Target, the molybdopterin synthase sulfur carrier subunit from an unclassified Chloroflexota: MSRVNVRLHGVFSDFAGGARSTTVDASTVGAAIDALARRFPSLRERLRDEHGRLREHIGVFARGEEIQHAGGESQAVADGDTVHIVPAMSGGG

Starting binder, a nanobody: QVQLVESGGGLVQAGGSLRLSCGASGTNFIAIYMGWYRQASGKQRELVASIFIDGSTYYADSVKGRFTISRDNAKNTVYLQMNSLKPEDTAVYYCKALVLRRGGSYNYWGQGTQVTVSS

Structure prediction before any mutation:
Amino acid sequence: MSRVNVRLHGVFSDFAGGARSTTVDASTVGAAIDALARRFPSLRERLRDEHGRLREHIGVFARGEEIQHAGGESQAVADGDTVHIVPAMSGGG
Amino acid sequence: QVQLVESGGGLVQAGGSLRLSCGASGTNFIAIYMGWYRQASGKQRELVASIFIDGSTYYADSVKGRFTISRDNAKNTVYLQMNSLKPEDTAVYYCKALVLRRGGSYNYWGQGTQVTVSS
Repeated sequence: MSRVNVRLHGVFSDFAGGARSTTVDASTVGAAIDALARRFPSLRERLRDEHGRLREHIGVFARGEEIQHAGGESQAVADGDTVHIVPAMSGGG
Repeated sequence: QVQLVESGGGLVQAGGSLRLSCGASGTNFIAIYMGWYRQASGKQRELVASIFIDGSTYYADSVKGRFTISRDNAKNTVYLQMNSLKPEDTAVYYCKALVLRRGGSYNYWGQGTQVTVSS
């Protein structure tokens, strides 16, 4: 379990009471996203679909890269790591 | 259409410095993420450093303390200051930008600039 910073870019901070950054305890990127969604329930459906998968139109970055080009949600996180949640502009939700 | 143009590469002796620039040409846009990657001959492209629009940075372990990434939001330009260069830093350096536009997010890559560090 590591203490991880989560940065919310663009519109996502609106669903976190205006917070652009928060800290969660997690061992993986996916766990950090779930901890974030427990803290801010308004983010839950904006981050994951009804099957529990990350929505296609959002970007998740850890250790400088999108996680889809690395270890995905199973990628481990360490204390002081930052996970970035980035909106994408798309025609659909 | 967005084009990224790298500059500042060249030949330098070990221990020297270079400053790379990557400017975005095209109409008004803001890149959420900009990064520098490098590819040495016969190797896979690897991330060197990246910077988000909020100023958050990341560095590969191999360059921490020697390289500094920065950006100028007014010019949509990213810089890589490379100090204490080593022969192992020899590679083609590529700029990458992630731009959010209507219809989704788009990755753009530059053509690359060669950096050669002689011993």

Residues are numbered sequentially along each chain, not by an antibody scheme. The target belongs to a family of small proteins that carry sulfur for molybdenum cofactor synthesis. Its site mixes several kinds of surface. F61, V86, P87 and M89 offer greasy patches, R7, H9 and H84 add polar or charged groups, E65 and E66 bring negative charge, and G64 exposes its backbone in a loop.

The starting nanobody meets this surface with all three CDR loops. Y33 and L98 cover F61, F52 sits among H9, F61 and H84, D54 forms a salt bridge with R7, and L100 rests on V86, P87 and A88. Y33 and S50 both hydrogen-bond to the backbone of G64.

Every verdict on binding below comes from a predicted score of the interface, and the structures are modelled too; nothing here was measured. Each mutant is compared with the baseline, meaning the best design so far.

## S50->Q

Should S50->Q be adopted, the model expects the target to be held more weakly. S50 is in CDR2, where its side chain hydrogen-bonds to the backbone of G64. Q50 only rests against G64, and the binder shifts, costing Y33 its own hydrogen bond to that glycine. L98 picks up V86 and M89, but this doesn't make up the difference. Glutamine is probably too bulky for a spot that suits a small polar residue. The baseline stays as it was.

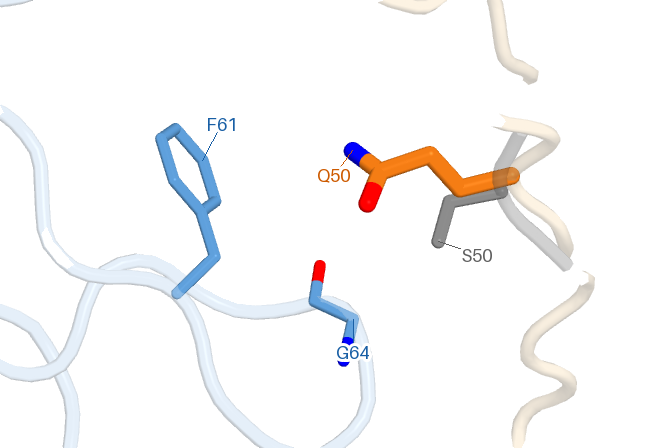
S50->Q in close-up, with the old side chain gray, the new one orange, and target residues F61 and G64 blue. Here and below, any dashes link polar atoms that lie close in one sampled model; the discussion ignores those that don't recur across predictions.

## L98->A

Predicted binding after L98->A is about the same. L98, in CDR3, lies against F61 of the target, and the much smaller A98 has no steady contact there. Perhaps Y33 and F52, which also touch F61, cover it well enough. The change is not carried forward.

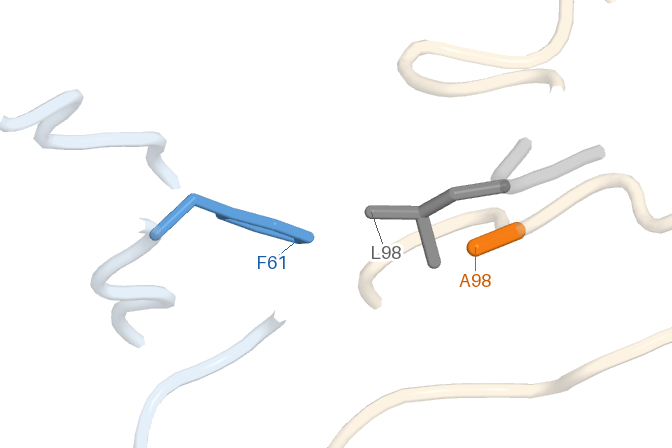
L98->A beside target residue F61.

## R102->L

In our computational screen, R102->L was predicted to leave binding about unchanged. R102 sits in CDR3 and only grazes M89; L102 has no lasting contact at all. The modelled pose moves somewhat, but little seems to hang on this side chain. The baseline stands.

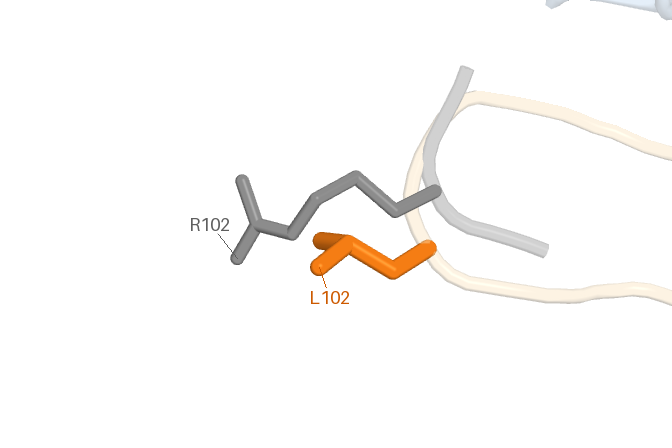
R102->L, with the old binder laid onto the new pose; no target residue is close enough to be drawn.

## I32->K

I32->K on the binder: predicted binding roughly flat vs the baseline. I32 is in CDR1 and leans on V86. K32 still does, plausibly through the greasy part of its long side chain, and framework residue Y37 gains a hydrogen bond to E65. None of this shifts the prediction much, so I32 stays.

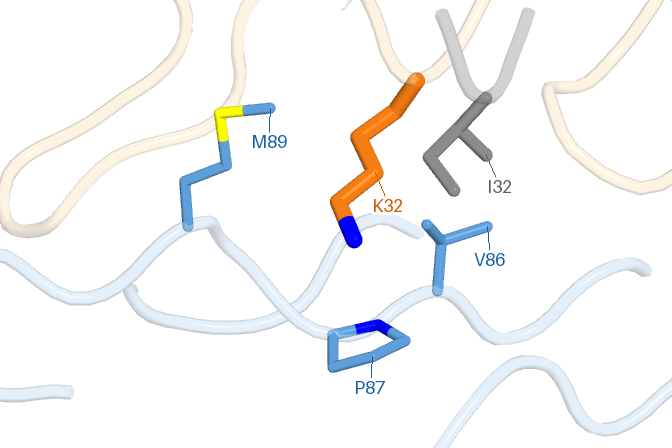
I32->K near target residues V86, P87 and M89.

## Y33->P and S50->G

Predicted affinity for the Y33->P, S50->G variant goes down. Both residues start with side-chain hydrogen bonds to the backbone of G64, one from CDR1 and one from CDR2. P33 still touches F61 but loses its hydrogen bond, and G50, with no side chain, has no steady contact. New contacts from F52 to V86 and from D54 to H9 don't rescue the mutant. Losing both polar links to G64 is a likely reason, though the pair can't show which change matters more. The baseline is kept.

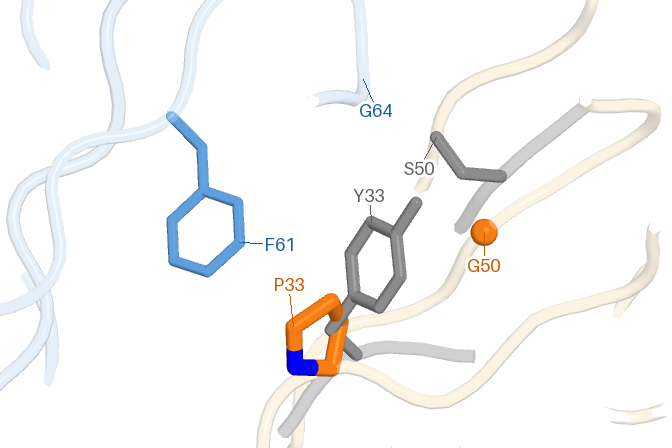
Y33->P and S50->G around target residues F61 and G64.

## L100->R

Variant L100->R: predicted affinity, gain. This is surprising on its face, because L100 in CDR3 covers V86, P87 and A88, while R100 just reaches G10 of the target. The binder also shifts, and I32 lets go of V86. In return, L98 reaches M89, and S105 touches M89 and pairs backbone to backbone with A88. The resettled CDR3 may account for the gain, but the contacts don't settle it. L100->R is carried forward into the new baseline.

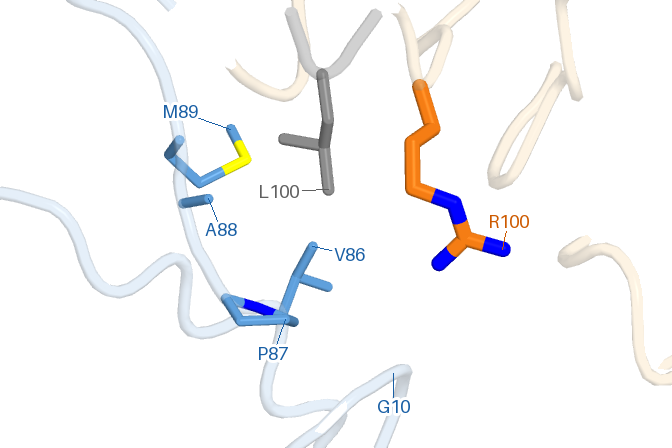
L100->R near target residues G10, V86, P87, A88 and M89.

## M34->V and S56->N

Should M34->V and S56->N be adopted together, the target is predicted to be held more tightly. M34, in CDR1, has no steady target contact before or after. S56, in CDR2, only brushes H84, whereas N56 lies against T82 and H84 and hydrogen-bonds to H84. Y33 and S50 also settle against G64. The larger polar side chain at 56 is the more visible improvement, but the two changes came together and can't be separated here. Both are carried forward.

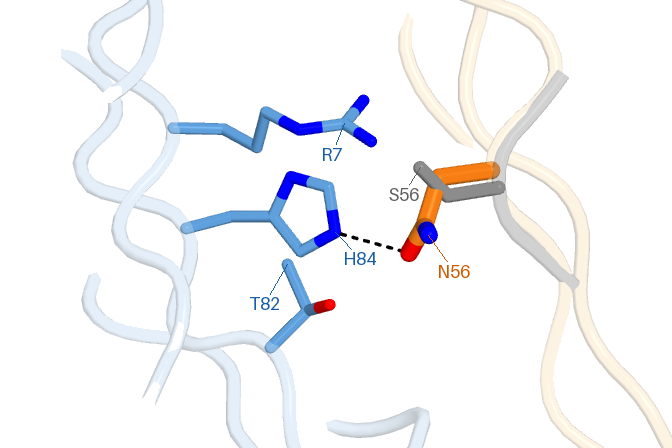
S56->N near target residues R7, T82 and H84.

## S50->A

Predicted binding after S50->A is far weaker. In the baseline, S50 hydrogen-bonds to the backbone of G64 and rests against it. Alanine is nearly the same size but has no hydroxyl, so it can't make that bond. The model no longer places this mutant with confidence, which leaves no new contacts to read. The lost polar group is the simplest explanation, and S50 remains.

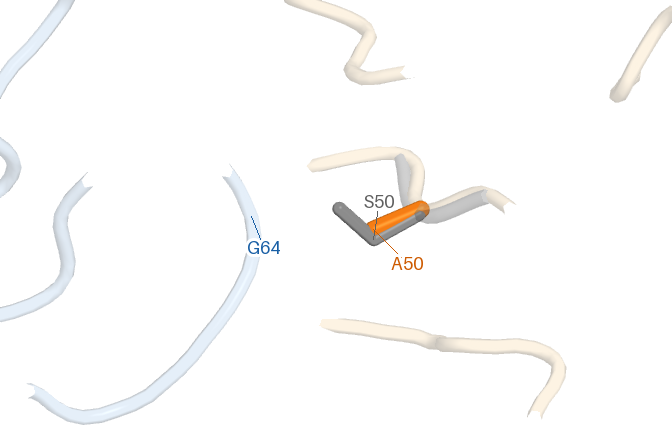
S50->A laid onto the earlier design's pose, near target residue G64.

## F52->S and Y106->H

In our computational screen, F52->S with Y106->H was predicted to weaken binding severely. F52, in CDR2, fills the space among H9, F61 and H84; Y106, in CDR3, lies on S90. No trustworthy pose comes back for the mutant. Swapping a large aromatic for a small polar serine should strip away much greasy contact, but this pair alone can't assign the blame. The baseline is unchanged.

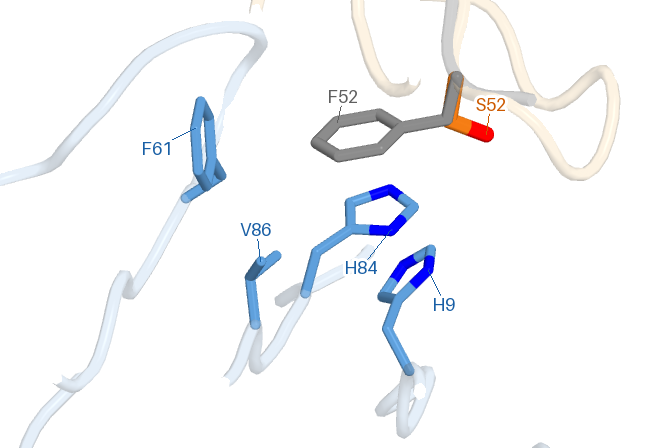
F52->S laid onto the earlier design's pose, near target residues H9, F61, H84 and V86.

## N56->T

N56->T on the binder: predicted binding down vs the baseline. N56 touches T82 and H84 and hydrogen-bonds to H84. T56 keeps only the contact with H84, without the hydrogen bond. Threonine is polar too, but it is shorter and lacks the amide, which probably explains the loss. N56 stays.

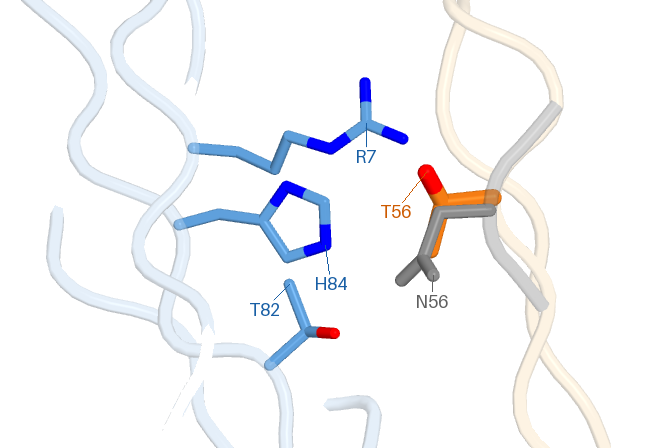
N56->T near target residues R7, T82 and H84.

## S105->A

Predicted affinity for the S105->A variant goes up. S105, in CDR3, pairs through its backbone with A88 and S90. A105 keeps that pairing, since it doesn't depend on the side chain, and also rests on M89. Elsewhere, R100 gains a side-chain hydrogen bond to the backbone of P87, and N107 gains one to E66. A small nonpolar residue plausibly suits the spot beside M89. S105->A joins the baseline.

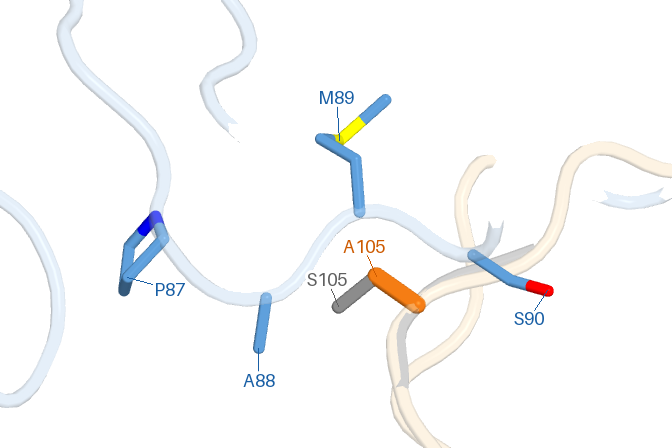
S105->A near target residues P87, A88, M89 and S90.

## D54->E and R100->H

Variant D54->E, R100->H: predicted affinity, loss. In CDR2, E54 keeps the negative charge and the salt bridge with R7. In CDR3, H100 has no steady contact, so the hydrogen bond from R100 to the backbone of P87 is gone. That lost bond is the clearer deficit, yet the longer acid at 54 may also cost something. Neither change is kept.

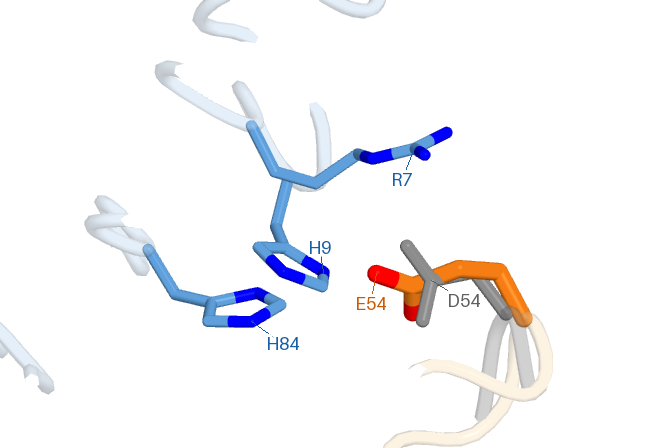
D54->E near target residues R7, H9 and H84.

## R101->L

Should R101->L be adopted, the target is predicted to be held about equally tightly. R101 neighbors the useful R100 in CDR3 but has no steady target contact, and neither does L101. With nothing to lose at the interface, a flat result makes sense. The baseline keeps R101.

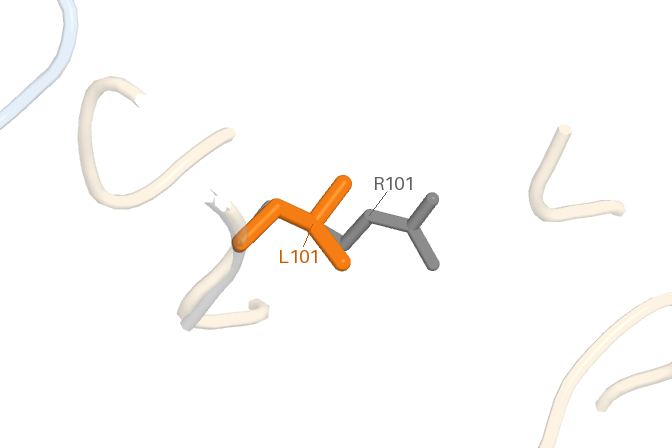
R101->L, with no target residue close enough to be drawn.

## Y58->M and R100->Y

Predicted binding after Y58->M with R100->Y is far weaker. Y58, in CDR2, lies across R63 and G64, while R100 hydrogen-bonds to the backbone of P87. The mutant has no dependable modelled pose, so its contacts can't be compared. It gives up an aromatic ring at one position and a positive charge at the other, and the pair doesn't say which costs more. The baseline stands.

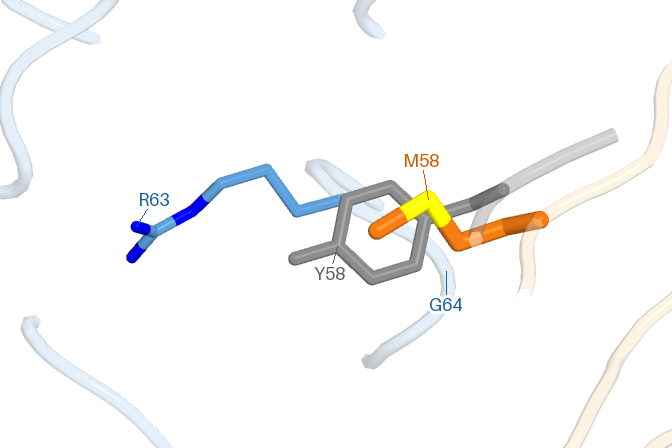
Y58->M near target residues R63 and G64.

## N28->T

In our computational screen, N28->T was predicted to leave binding about unchanged. N28 is in CDR1, without steady target contact, and T28 is the same. One small polar residue replaces another away from the interface. The change isn't adopted.

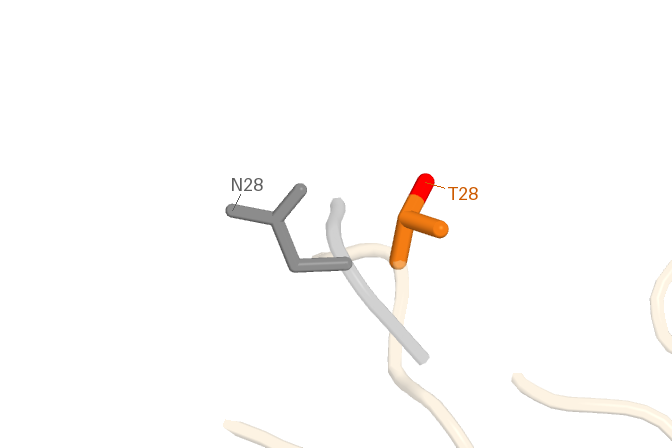
N28->T, with the old binder laid onto the new pose; no target residue is close enough to be drawn.

## N28->T and A31->L

N28->T with A31->L on the binder: predicted binding down vs the baseline. Neither CDR1 position has steady target contact, before or after. Since N28->T alone is about neutral, suspicion falls on the bulkier leucine at 31, or on the combination. The contacts don't explain how it does harm. The baseline is untouched.

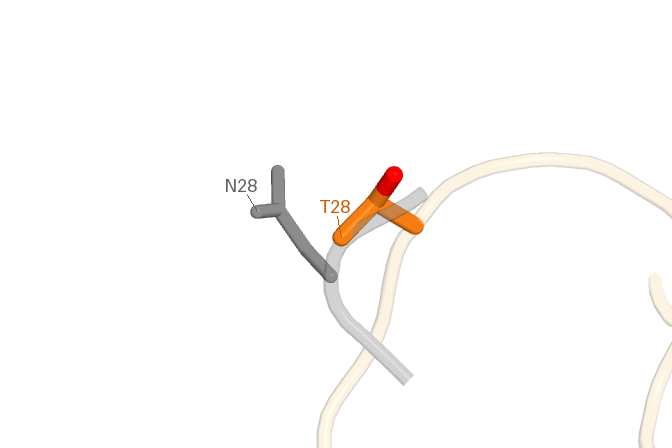
N28->T in the double mutant with A31->L, with no target residue close enough to be drawn.

## V99->A and R101->L

Predicted affinity for the V99->A, R101->L variant goes down. Both residues are in CDR3, and neither has steady target contact in either version. R101->L alone is about neutral, so V99->A, or the pairing, is the likelier source. V99 might help support the loop, but the contacts can't confirm that. Neither change is carried forward.

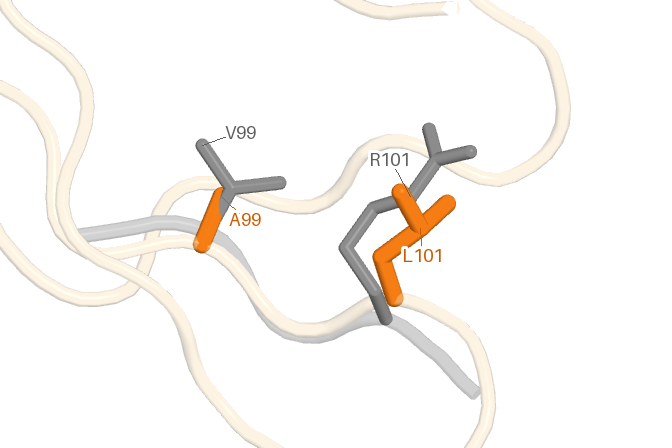
V99->A and R101->L, with no target residue close enough to be drawn.

## Y106->A

Variant Y106->A: predicted affinity, about parity. Y106 lies on S90 of the target, and A106 scarcely reaches it. Even a large aromatic can evidently contribute little to the prediction here. This also makes F52->S the stronger suspect in the earlier double mutant, although histidine at 106 was never tried alone. Y106 stays.

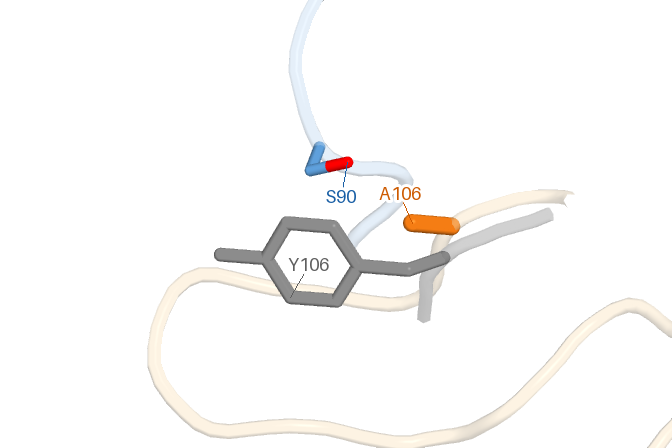
Y106->A near target residue S90.

## R100->F

Should R100->F be adopted, the target is predicted to be held more weakly. R100 hydrogen-bonds to the backbone of P87; F100 barely grazes that proline. The hydrogen bonds from Y37 to E65 and from N107 to E66 vanish as well. Phenylalanine is large but can't replace arginine's polar, charged end, which probably matters here. R100 is kept.

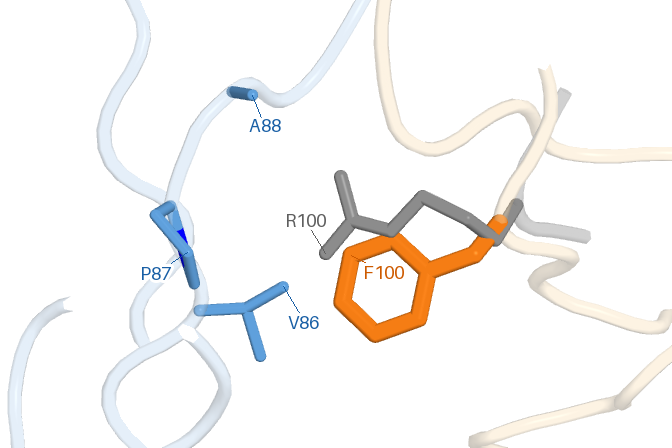
R100->F near target residues V86, P87 and A88.

## The final design

The best design overall is the S105->A mutant, which also carries L100->R, M34->V and S56->N. Its predicted binding is far stronger than the starting nanobody's, and its modelled interface is confident.

Final binder: QVQLVESGGGLVQAGGSLRLSCGASGTNFIAIYVGWYRQASGKQRELVASIFIDGNTYYADSVKGRFTISRDNAKNTVYLQMNSLKPEDTAVYYCKALVRRRGGAYNYWGQGTQVTVSS

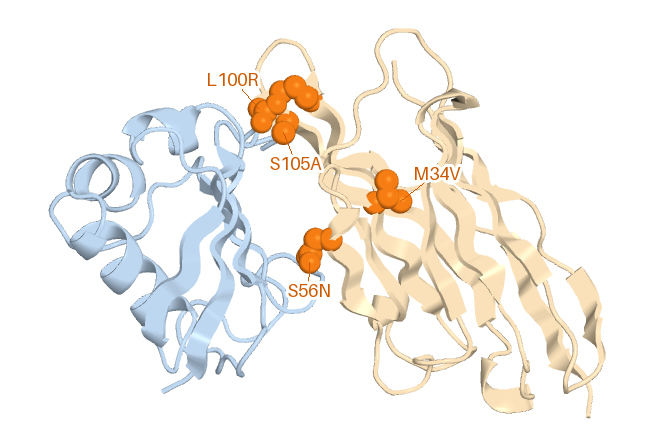
The whole final complex, with the target pale blue, the binder pale orange, and the side chains that differ from the start shown as orange spheres.

## What this target wants from a binder

The predictions favor a small hydroxyl side chain at position 50, facing the backbone of G64. Glutamine and alanine both do worse there, and glycine does too, though only alongside Y33->P. Position 56 favors asparagine, which can reach T82 and hydrogen-bond to H84; threonine falls short.

Position 100 favors arginine, with its link to the backbone of P87. Leucine and phenylalanine are both predicted to be weaker, and histidine and tyrosine appear only in losing pairs. At 105, alanine is preferred over serine, next to M89 and with the backbone pairing to A88 and S90 intact.

Other positions look important but are less certain. F52 fills the pocket among H9, F61 and H84, and its loss is the likely culprit in a severe failure. Y33 and Y58 frame G64, and D54 holds R7 with its negative charge, but each was changed only alongside another residue. K96 and N107 reach E66 in the final model, and neither was ever varied.

Contact alone is a poor guide to importance. Y106 could be cut back to alanine at little predicted cost, and so could L98 in the starting design, before it reached M89. Nor is a residue free to change just because it doesn't touch the target: N28 and R101 tolerate the swaps tried, while the losing pairs advise caution with a bulkier residue at 31 or a smaller one at 99.

In short, the predictions favor keeping the polar links to G64, H84 and P87, placing aromatic bulk around F61, and avoiding changes that trade a well-placed polar group for mere size or grease.